User: The target is an XRE-family helix-turn-helix transcriptional regulator from Novispirillaceae, possibly one domain of it, and the binder is an antibody Fv.

Target: MTTEKDPDPIDVHVGSRMQLRRTLLGMTQEQLAKAIGVSFQQVQKYERGLNRLSASRLFDVCQALGVSITYFFEDVPEDVLRGRKRNADVSDPEALGGKARRPSGDLMAKTESLELVRSYWHMPSSQREKVRALIDTLARASKV

Starting design: VH: QITLKESGPTLVKPTQTLTLTCTFSGFSVSTRVIRVSWIRQPPGKALEWLASILGDVEEFYNPSLKSRLTVTKDTSKNQVVLTMTNMDPVDTATYYCARIGYGGLAYWGQGTLVTVSS VL: DIQMTQSPSSLSTSVGDRVTITCRASQDISKLLAWYQQKPGKAPKLLIYDASTLQSGVASRFSGSGSGTDFTFTISSLQPEDVATYFCQQYLLLPLTFGQGTKLEIK

Predicted starting complex, target first:
């Protein structure tokens, strides 16, 4: 087991975008690994944000997944952006909002999650809205 | 310079199998990250995606035509081959091969018109 | 399947005019949309990808905008060589799907 550390939130975001796009295309992690010339384990780490993508590797990923580089930086969460403050005071915990988090990466490692995402995005937007509402309702009921 | 060229028959009878070849210059079809697609255009109609192949890793097919389509690579000839079975007059179209750019299909062959009639 | 609907189906206008073509996706495709130009008897030519990014070597009079479901393609000042059919294409999901096209003519 490699040393677990808090990856950069940008690397986590890029990894989640990579996983989403790969899943929408119906590709396995092993197929993407073969396409970009890395091990299966490297792809798992990229998608969890545990390894940084070099610029050359990101280029290969863009070609394999049929998207431009800007795709991987769209929809960055606002709290991640606030954590990029150049002069953040490291003694101020709120200024460290760029701490790495991994909730979506770990959940997306499950086969069940990937199949759900793929099925979800094949639905029309009206059906997707209904599914989101149902999931929210059921999840809230189970927490009561 | 990247070029693509389609070749194959221009006339096919109903029920026959169509085989089209896309020949490449300026890159190798064995390149892992290269995605090549087959696309057709019936006269006066919208383009329709048929199939893609990503390196030698994965083939992707239009679900509406999947039972009739096979895409393969011939690395010794630097070619991608499309096979479409059970041709019908509605399959009359110009057939293109194309390669992905940074988003969208940046490189296209000239196209070959395939007519299906008795 | 994601349906792509273009408007108008044809357009006739004068050299120098501003041209606007719209494309609507049947579901949210983010910015994963390309625009192509096709002249009679020729293969399509990629003009724009990512909804607004100009392909290398394409004239700056061409532009695109939009995200989600509604997209716009613009020629700022129509030139004689721009007579062609223009169409959009989504690449969020397979099958890849194309608009029916807009035929552009000069009066």
């Amino acid at each position: 087991m490699t040393t677990e550390k808090d990856p950069d939130p940008i690397d986590v975001h890029v990894g989640s975008r990579m996983q989403l796009r790969r899943t929408l295309l119906g590709m396995t992690q092993e197929q993407l690994a073969k396409a970009i010339g890395v091990s299966f384990q490297q792809v798992q780490k990229y998608e969890r944000g545990l390894n940084r993508l070099s610029a050359s590797r990101l280029f290969d990923v863009c070609q394999a997944l049929g998207v431009s580089i800007t795709y991987f930086f769209e929809d960055v969460p606002e709290d991640v952006l606030r954590g990029r403050k150049r002069n953040a005071d490291v003694s101020d915990p709120e200024a460290l909002g760029g701490k790495a988090r991994r909730p979506s990466g770990d959940l997306m490692a499950k086969t069940e999650s990937l199949e759900l995402v793929r099925s979800y995005w094949h639905m029309p937007s009206s059906q997707r809205e209904k599914v989101r509402a149902l999931i929210d309702t059921l999840a809230r009921a189970s927490k009561v | 310079q990247i070029t693509l060229k389609e070749s194959g028959p221009t006339l096919v009878k109903p029920t026959q199998t169509l085989t089209l070849t896309c020949t490449f210059s300026g890159f190798s079809v064995s390149t892992r990250v290269i995605r090549v697609s087959w696309i057709r255009q019936p006269p006066g109609k919208a383009l329709e995606w048929l199939a893609s192949i990503l390196g030698d890793v994965e083939e992707f097919y239009n679900p509406s035509l999947k039972s009739r389509l096979t895409v393969t690579k011939d690395t010794s000839k630097n070619q991608v081959v499309l096979t479409m079975t059970n041709m019908d007059p509605v399959d009359t179209a110009t057939y293109y091969c194309a390669r992905i750019g940074y988003g969208g299909l940046a490189y296209w062959g000239q196209g070959t018109l395939v007519t299906v009639s008795s | 399947d994601i349906q792509m609907t273009q408007s108008p189906s044809s357009l006739s206008t004068s050299v120098g005019d501003r041209v606007t073509i719209t494309c609507r996706a049947s579901q949210d495709i983010s910015k994963l949309l390309a625009w192509y130009q096709q002249k009679p008897g020729k293969a399509p030519k990629l003009l724009i990808y990512d909804a607004s990014t100009l392909q290398s070597g394409v004239a700056s009079r061409f532009s695109g905008s939009g995200s989600g479901t509604d997209f716009t393609f613009t020629i700022s000042s129509l030139q004689p060589e721009d007579v062609a059919t223009y169409f959009c294409q989504q690449y969020l999901l397979l099958p890849l799907t194309f608009g029916q096209g807009t035929k552009l003519e000069i009066k």

How does this design sit on the target?

Advisor: VH covers target M27, Q31 to A35, and Q63 to S68. VL meets target R21, L24, L25 and the stretch from V67 to Y71. Numbering is sequential along each chain, and binder residues carry VH or VL, while unprefixed residues are the target's. All structures and binding effects here are computed, and would need experiments to confirm them.

User: What does VH G103K/VL Y91F do as a first step?

Advisor: VH G103 has no stable contact, while the VL Y91 backbone hydrogen-bonds to R21. The pair is strongly disfavored by the calculation. No reliable pose emerges, so contacts cannot show which substitution is responsible. The starting sequence remains the working design.

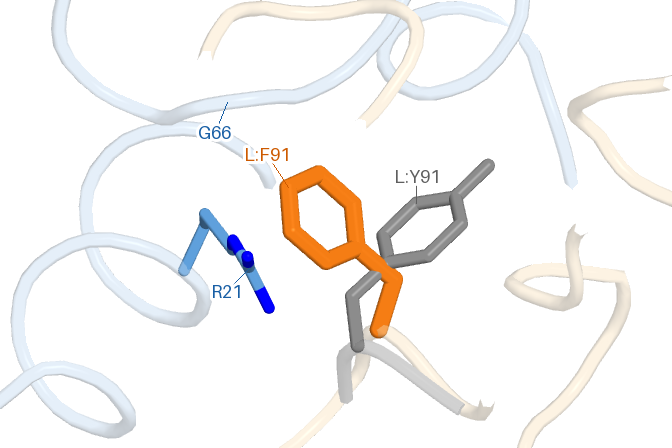
VL Y91F is overlaid on the earlier pose near R21 and G66, with the old side chain gray, the new one orange and target residues blue. Dashes in these pictures mark polar contacts in a single prediction; only those that persist from model to model count as bonds in the text.

User: What about VH L54M/G101A?

Advisor: VH L54, in CDR-H2, rests against M27 and A64, and VH G101 grazes Q63. Predicted binding is about the same, so neither is kept. Methionine also reaches A35, without evident benefit, and alanine still only grazes Q63.

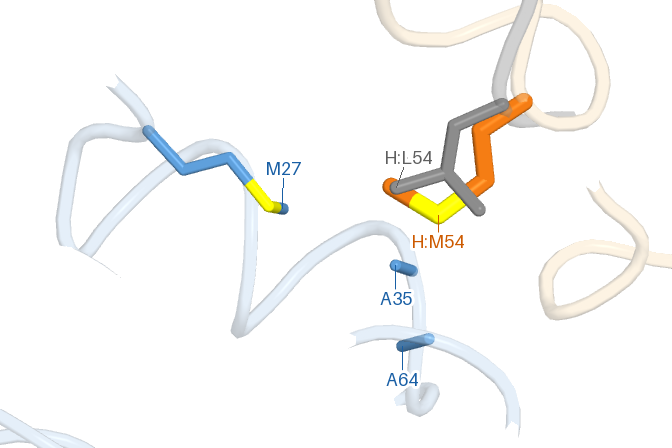
VH L54M is shown with M27, A35 and A64.

User: And VH E58Q?

Advisor: This CDR-H2 glutamate hydrogen-bonds to Q31. The substitution is predicted to strengthen binding and enters the working design. Glutamine lies against Q31, the VH D56 backbone gains a hydrogen bond to K34, and VL L94 loosens from L25. A neutral amide may let the loop settle better than a second acid near VH D56 does.

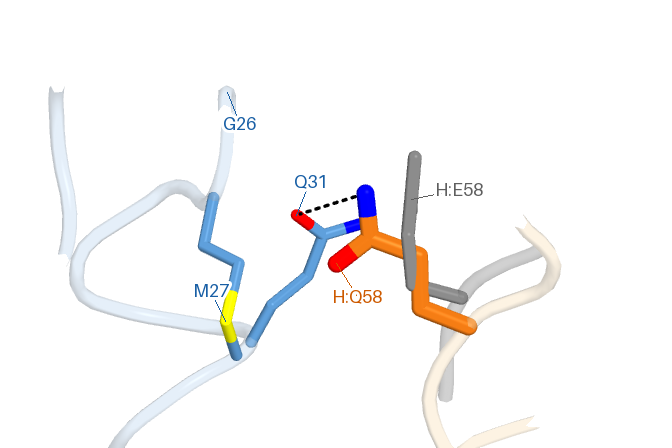
VH E58Q is shown with G26, M27 and Q31.

User: How does VH V33T/VL L94F fare?

Advisor: VH V33, in CDR-H1, sits against D60 and Q63, while VL L94 now just brushes L25. This variant is far less likely to bind, by the model, and is dropped. Its pose is too uncertain to tell whether the added polarity or the added bulk matters.

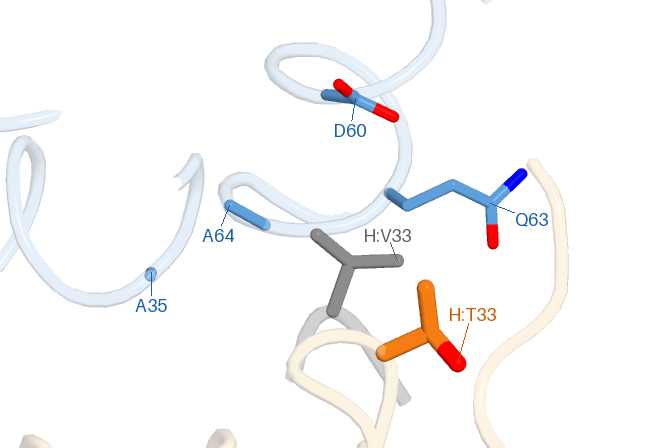
VH V33T appears beside A35, D60, Q63 and A64.

User: What happens with VH R35N?

Advisor: The arginine hydrogen-bonds to the A64 backbone. The calculation shows little difference, so arginine stays. Asparagine bonds to the Q63 backbone instead, VH V33 gains contact with A64, and VH R32 leaves A35. These exchanges may cancel out.

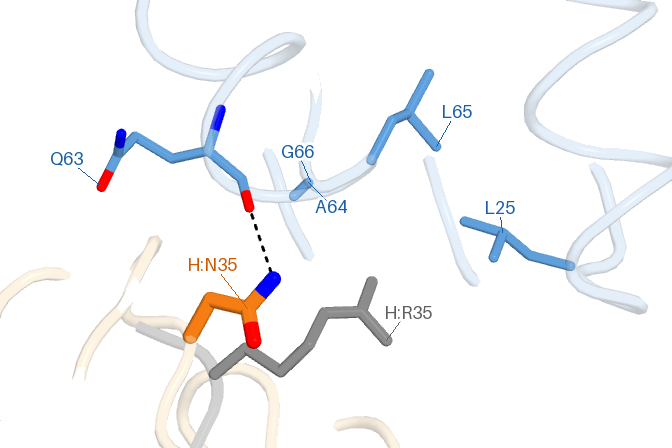
VH R35N is shown with L25 and Q63 to G66.

User: And VH L54M/VL L92D?

Advisor: VH L54 touches M27 and A64, and VL L92, in CDR-L3, bonds to R21 through its backbone. The pair is inferior by the score and is set aside. Aspartate keeps that bond and adds a salt bridge to R21, methionine adds A35, VL S30 bonds to E74, and VL L94 regains L25. These gains don't explain the result. Since methionine was tolerated in an earlier pair, the cost of stripping water from aspartate is a possible cause.

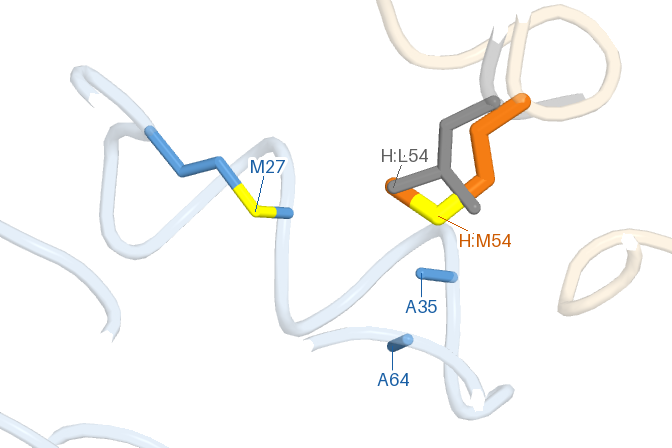
VH L54M is overlaid near M27, A35 and A64.

User: What about VH R32I/VL L92I?

Advisor: VH R32 lies against A35 and G37, and VL L92 has its backbone bond to R21. Predicted binding hardly moves, and the working design stands. VH I32 makes no lasting contact and VH V33 loses D60, while VL I92 keeps the bond and VL L94 regains L25. The arginine's packing appears dispensable here.

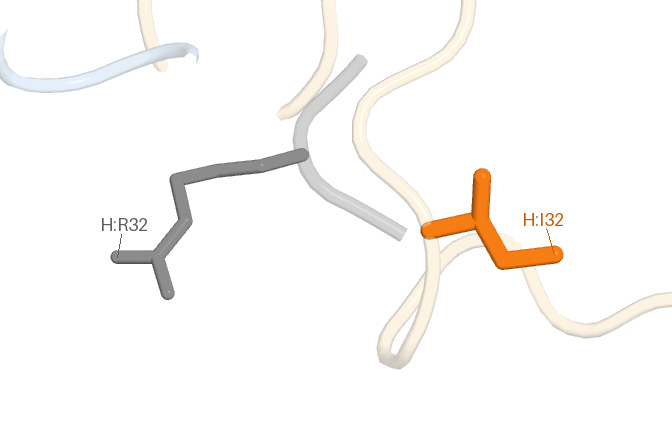
VH R32I is overlaid, with no target residue near enough to draw.

User: What does VH Q58T/VL Y91E do?

Advisor: VH Q58 rests on Q31, and the VL Y91 backbone bonds to R21. This step is predicted to weaken binding and is not kept. Threonine scarcely reaches Q31, and although glutamate preserves the R21 bond, VL L32 loses V67. Either the shorter side chain or the swap of a ring for a charge could be responsible.

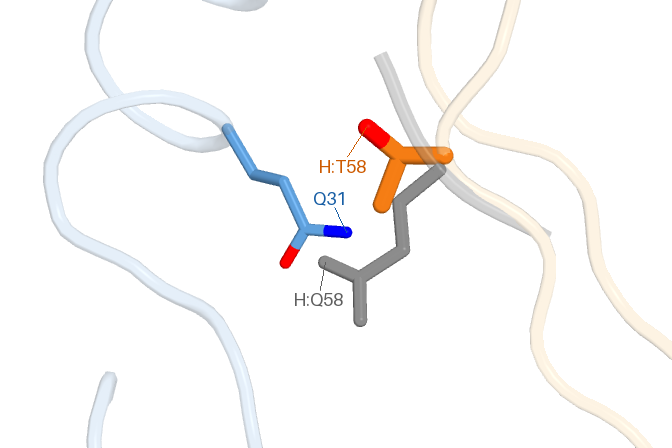
VH Q58T is overlaid beside Q31.

User: And VH Y102F/VL K31S?

Advisor: VH Y102, in CDR-H3, shares a backbone-to-backbone hydrogen bond with S68, and VL K31 skims E74. The pair is roughly level by the score, so neither is adopted. Phenylalanine keeps the bond and meets F59, serine still skims E74, and VL S30 bonds to it. The tyrosine hydroxyl seems unnecessary.

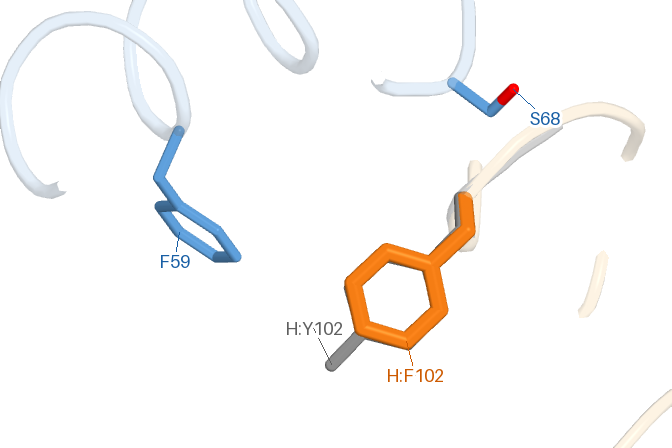
VH Y102F is overlaid near F59 and S68.

User: What about VH R35Q/Y102F?

Advisor: VH R35 bonds to the A64 backbone, and VH Y102 to the S68 backbone. The combination is favored by the calculation, and both join the working design. Glutamine only lightly touches Q63 and A64, while phenylalanine again holds S68 and packs against F59. Removing a charge and adding aromatic packing may both help. The previous step hints that glutamine matters, but neither substitution is tested alone.

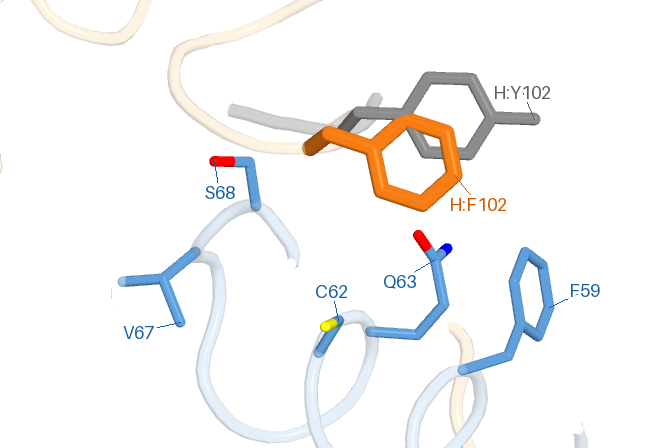
VH Y102F is overlaid among F59, C62, Q63, V67 and S68.

User: How does VH Q58G fare?

Advisor: In the current working design, VH Q58 hydrogen-bonds to the G26 backbone. The variant is less likely to bind, by the model, so glutamine stays. Glycine loses that bond and hardly contacts Q31, although VH R32 gains a bond to the I36 backbone and a salt bridge with D60. Lost reach and a more flexible loop may outweigh those gains.

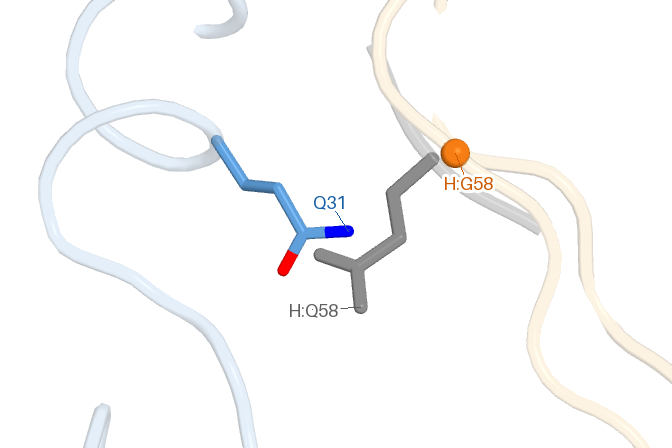
VH Q58G is overlaid beside Q31.

User: And VH F60W?

Advisor: This CDR-H2 phenylalanine lies on L25 and M27. Tryptophan is superior by the score and is carried forward. It keeps both contacts and adds a hydrogen bond to the L25 backbone. Nearby, VH D56 forms a salt bridge with K34, and VH Q58 switches its bond from G26 to Q31. The indole probably suits this patch because it offers both a nonpolar face and an NH donor.

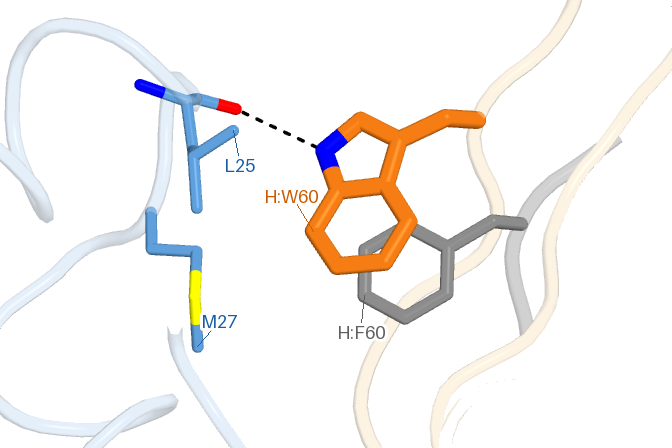
VH F60W is shown with L25 and M27.

User: What happens with VL Q27D?

Advisor: This CDR-L1 glutamine has no consistent target contact. Predicted binding is essentially unchanged, so it stays. Aspartate forms a salt bridge with R128, and VH R32 touches K34 and bonds to its backbone. A peripheral salt bridge may bring little because water competes for both charges.

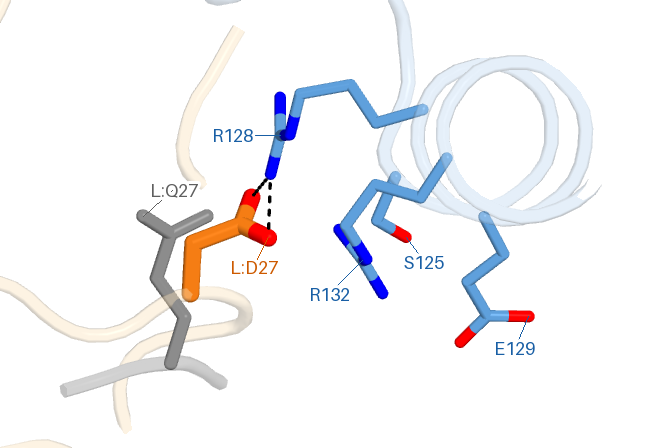
VL Q27D appears with S125, R128, E129 and R132.

User: What about VL D50L?

Advisor: This CDR-L2 aspartate hydrogen-bonds to S68 and T70. The substitution is disfavored by the calculation and is dropped. Leucine touches T70 but makes neither bond, while VL L32 loses V67 and VL L94 loses L25. The target's hydroxyls likely need a polar partner.

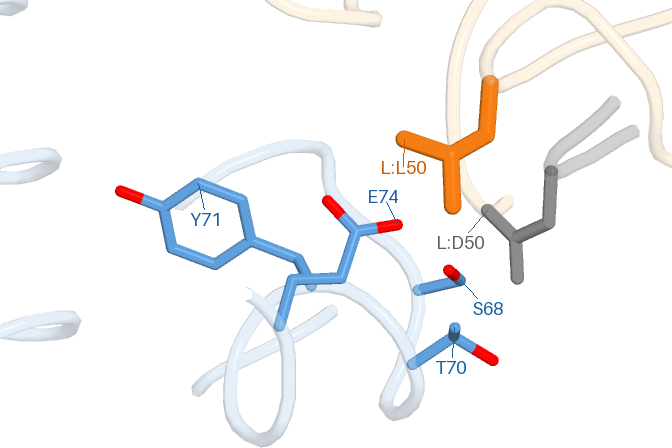
VL D50L is shown with S68, T70, Y71 and E74.

User: And VL L93Y?

Advisor: VL L93 leans on L24. The variant is about as likely to bind, by the model, and leucine is retained. Tyrosine also contacts L24, so its larger ring apparently adds little.

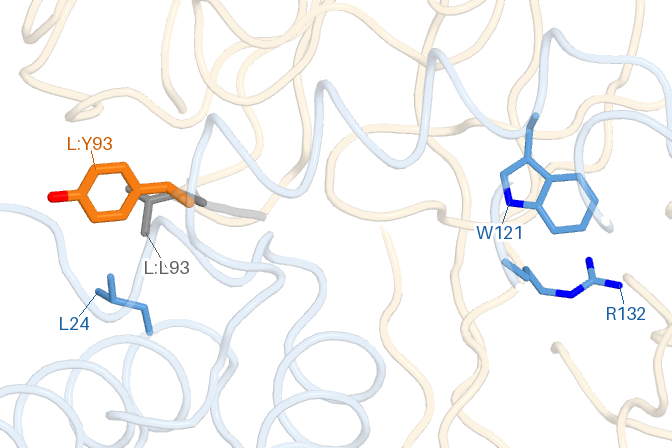
VL L93Y is shown with L24, W121 and R132.

User: Which design comes out best, and what does this target want?

Advisor: The best carries VH R35Q/E58Q/F60W/Y102F with VL unchanged, and the calculation strongly favors it over the start.

Final design: VH: QITLKESGPTLVKPTQTLTLTCTFSGFSVSTRVIQVSWIRQPPGKALEWLASILGDVQEWYNPSLKSRLTVTKDTSKNQVVLTMTNMDPVDTATYYCARIGFGGLAYWGQGTLVTVSS VL: DIQMTQSPSSLSTSVGDRVTITCRASQDISKLLAWYQQKPGKAPKLLIYDASTLQSGVASRFSGSGSGTDFTFTISSLQPEDVATYFCQQYLLLPLTFGQGTKLEIK

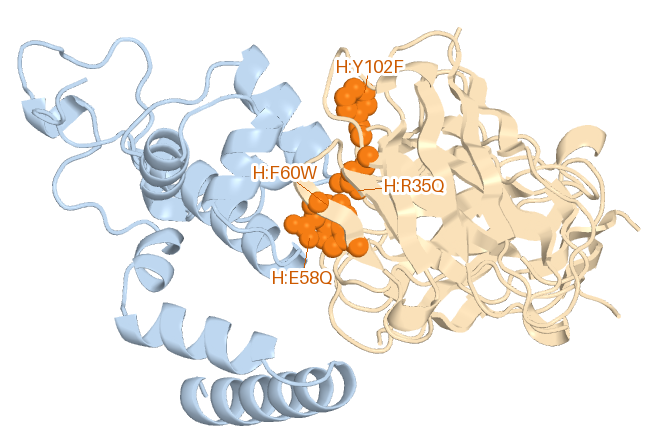
The final complex shows the target in pale blue and the binder in pale orange, with substituted side chains as orange spheres.

In VH, the predictions favor tryptophan at 60 against L25 and M27, and glutamine at 58 reaching Q31, supported by VH V57 packing and VH D56 pairing with K34. They also favor VH Q35 together with VH F102. In the final complex, the amide bonds to the A64 backbone, while the phenylalanine contacts F59 and pairs its backbone with S68.

In VL, they favor keeping aspartate at 50 for S68 and T70. The leucines at VL 32, 93 and 94 cover nonpolar target residues, and the backbones of VL 91 and 92 hold R21.

They argue against glycine at VH 58 and leucine at VL 50. Acids at VL 91 or 92 are suspect, though seen only in pairs, and VH G103K/VL Y91F and VH V33T/VL L94F are the clearest combinations to avoid. An extra contact, even a salt bridge, does not by itself mean stronger predicted binding.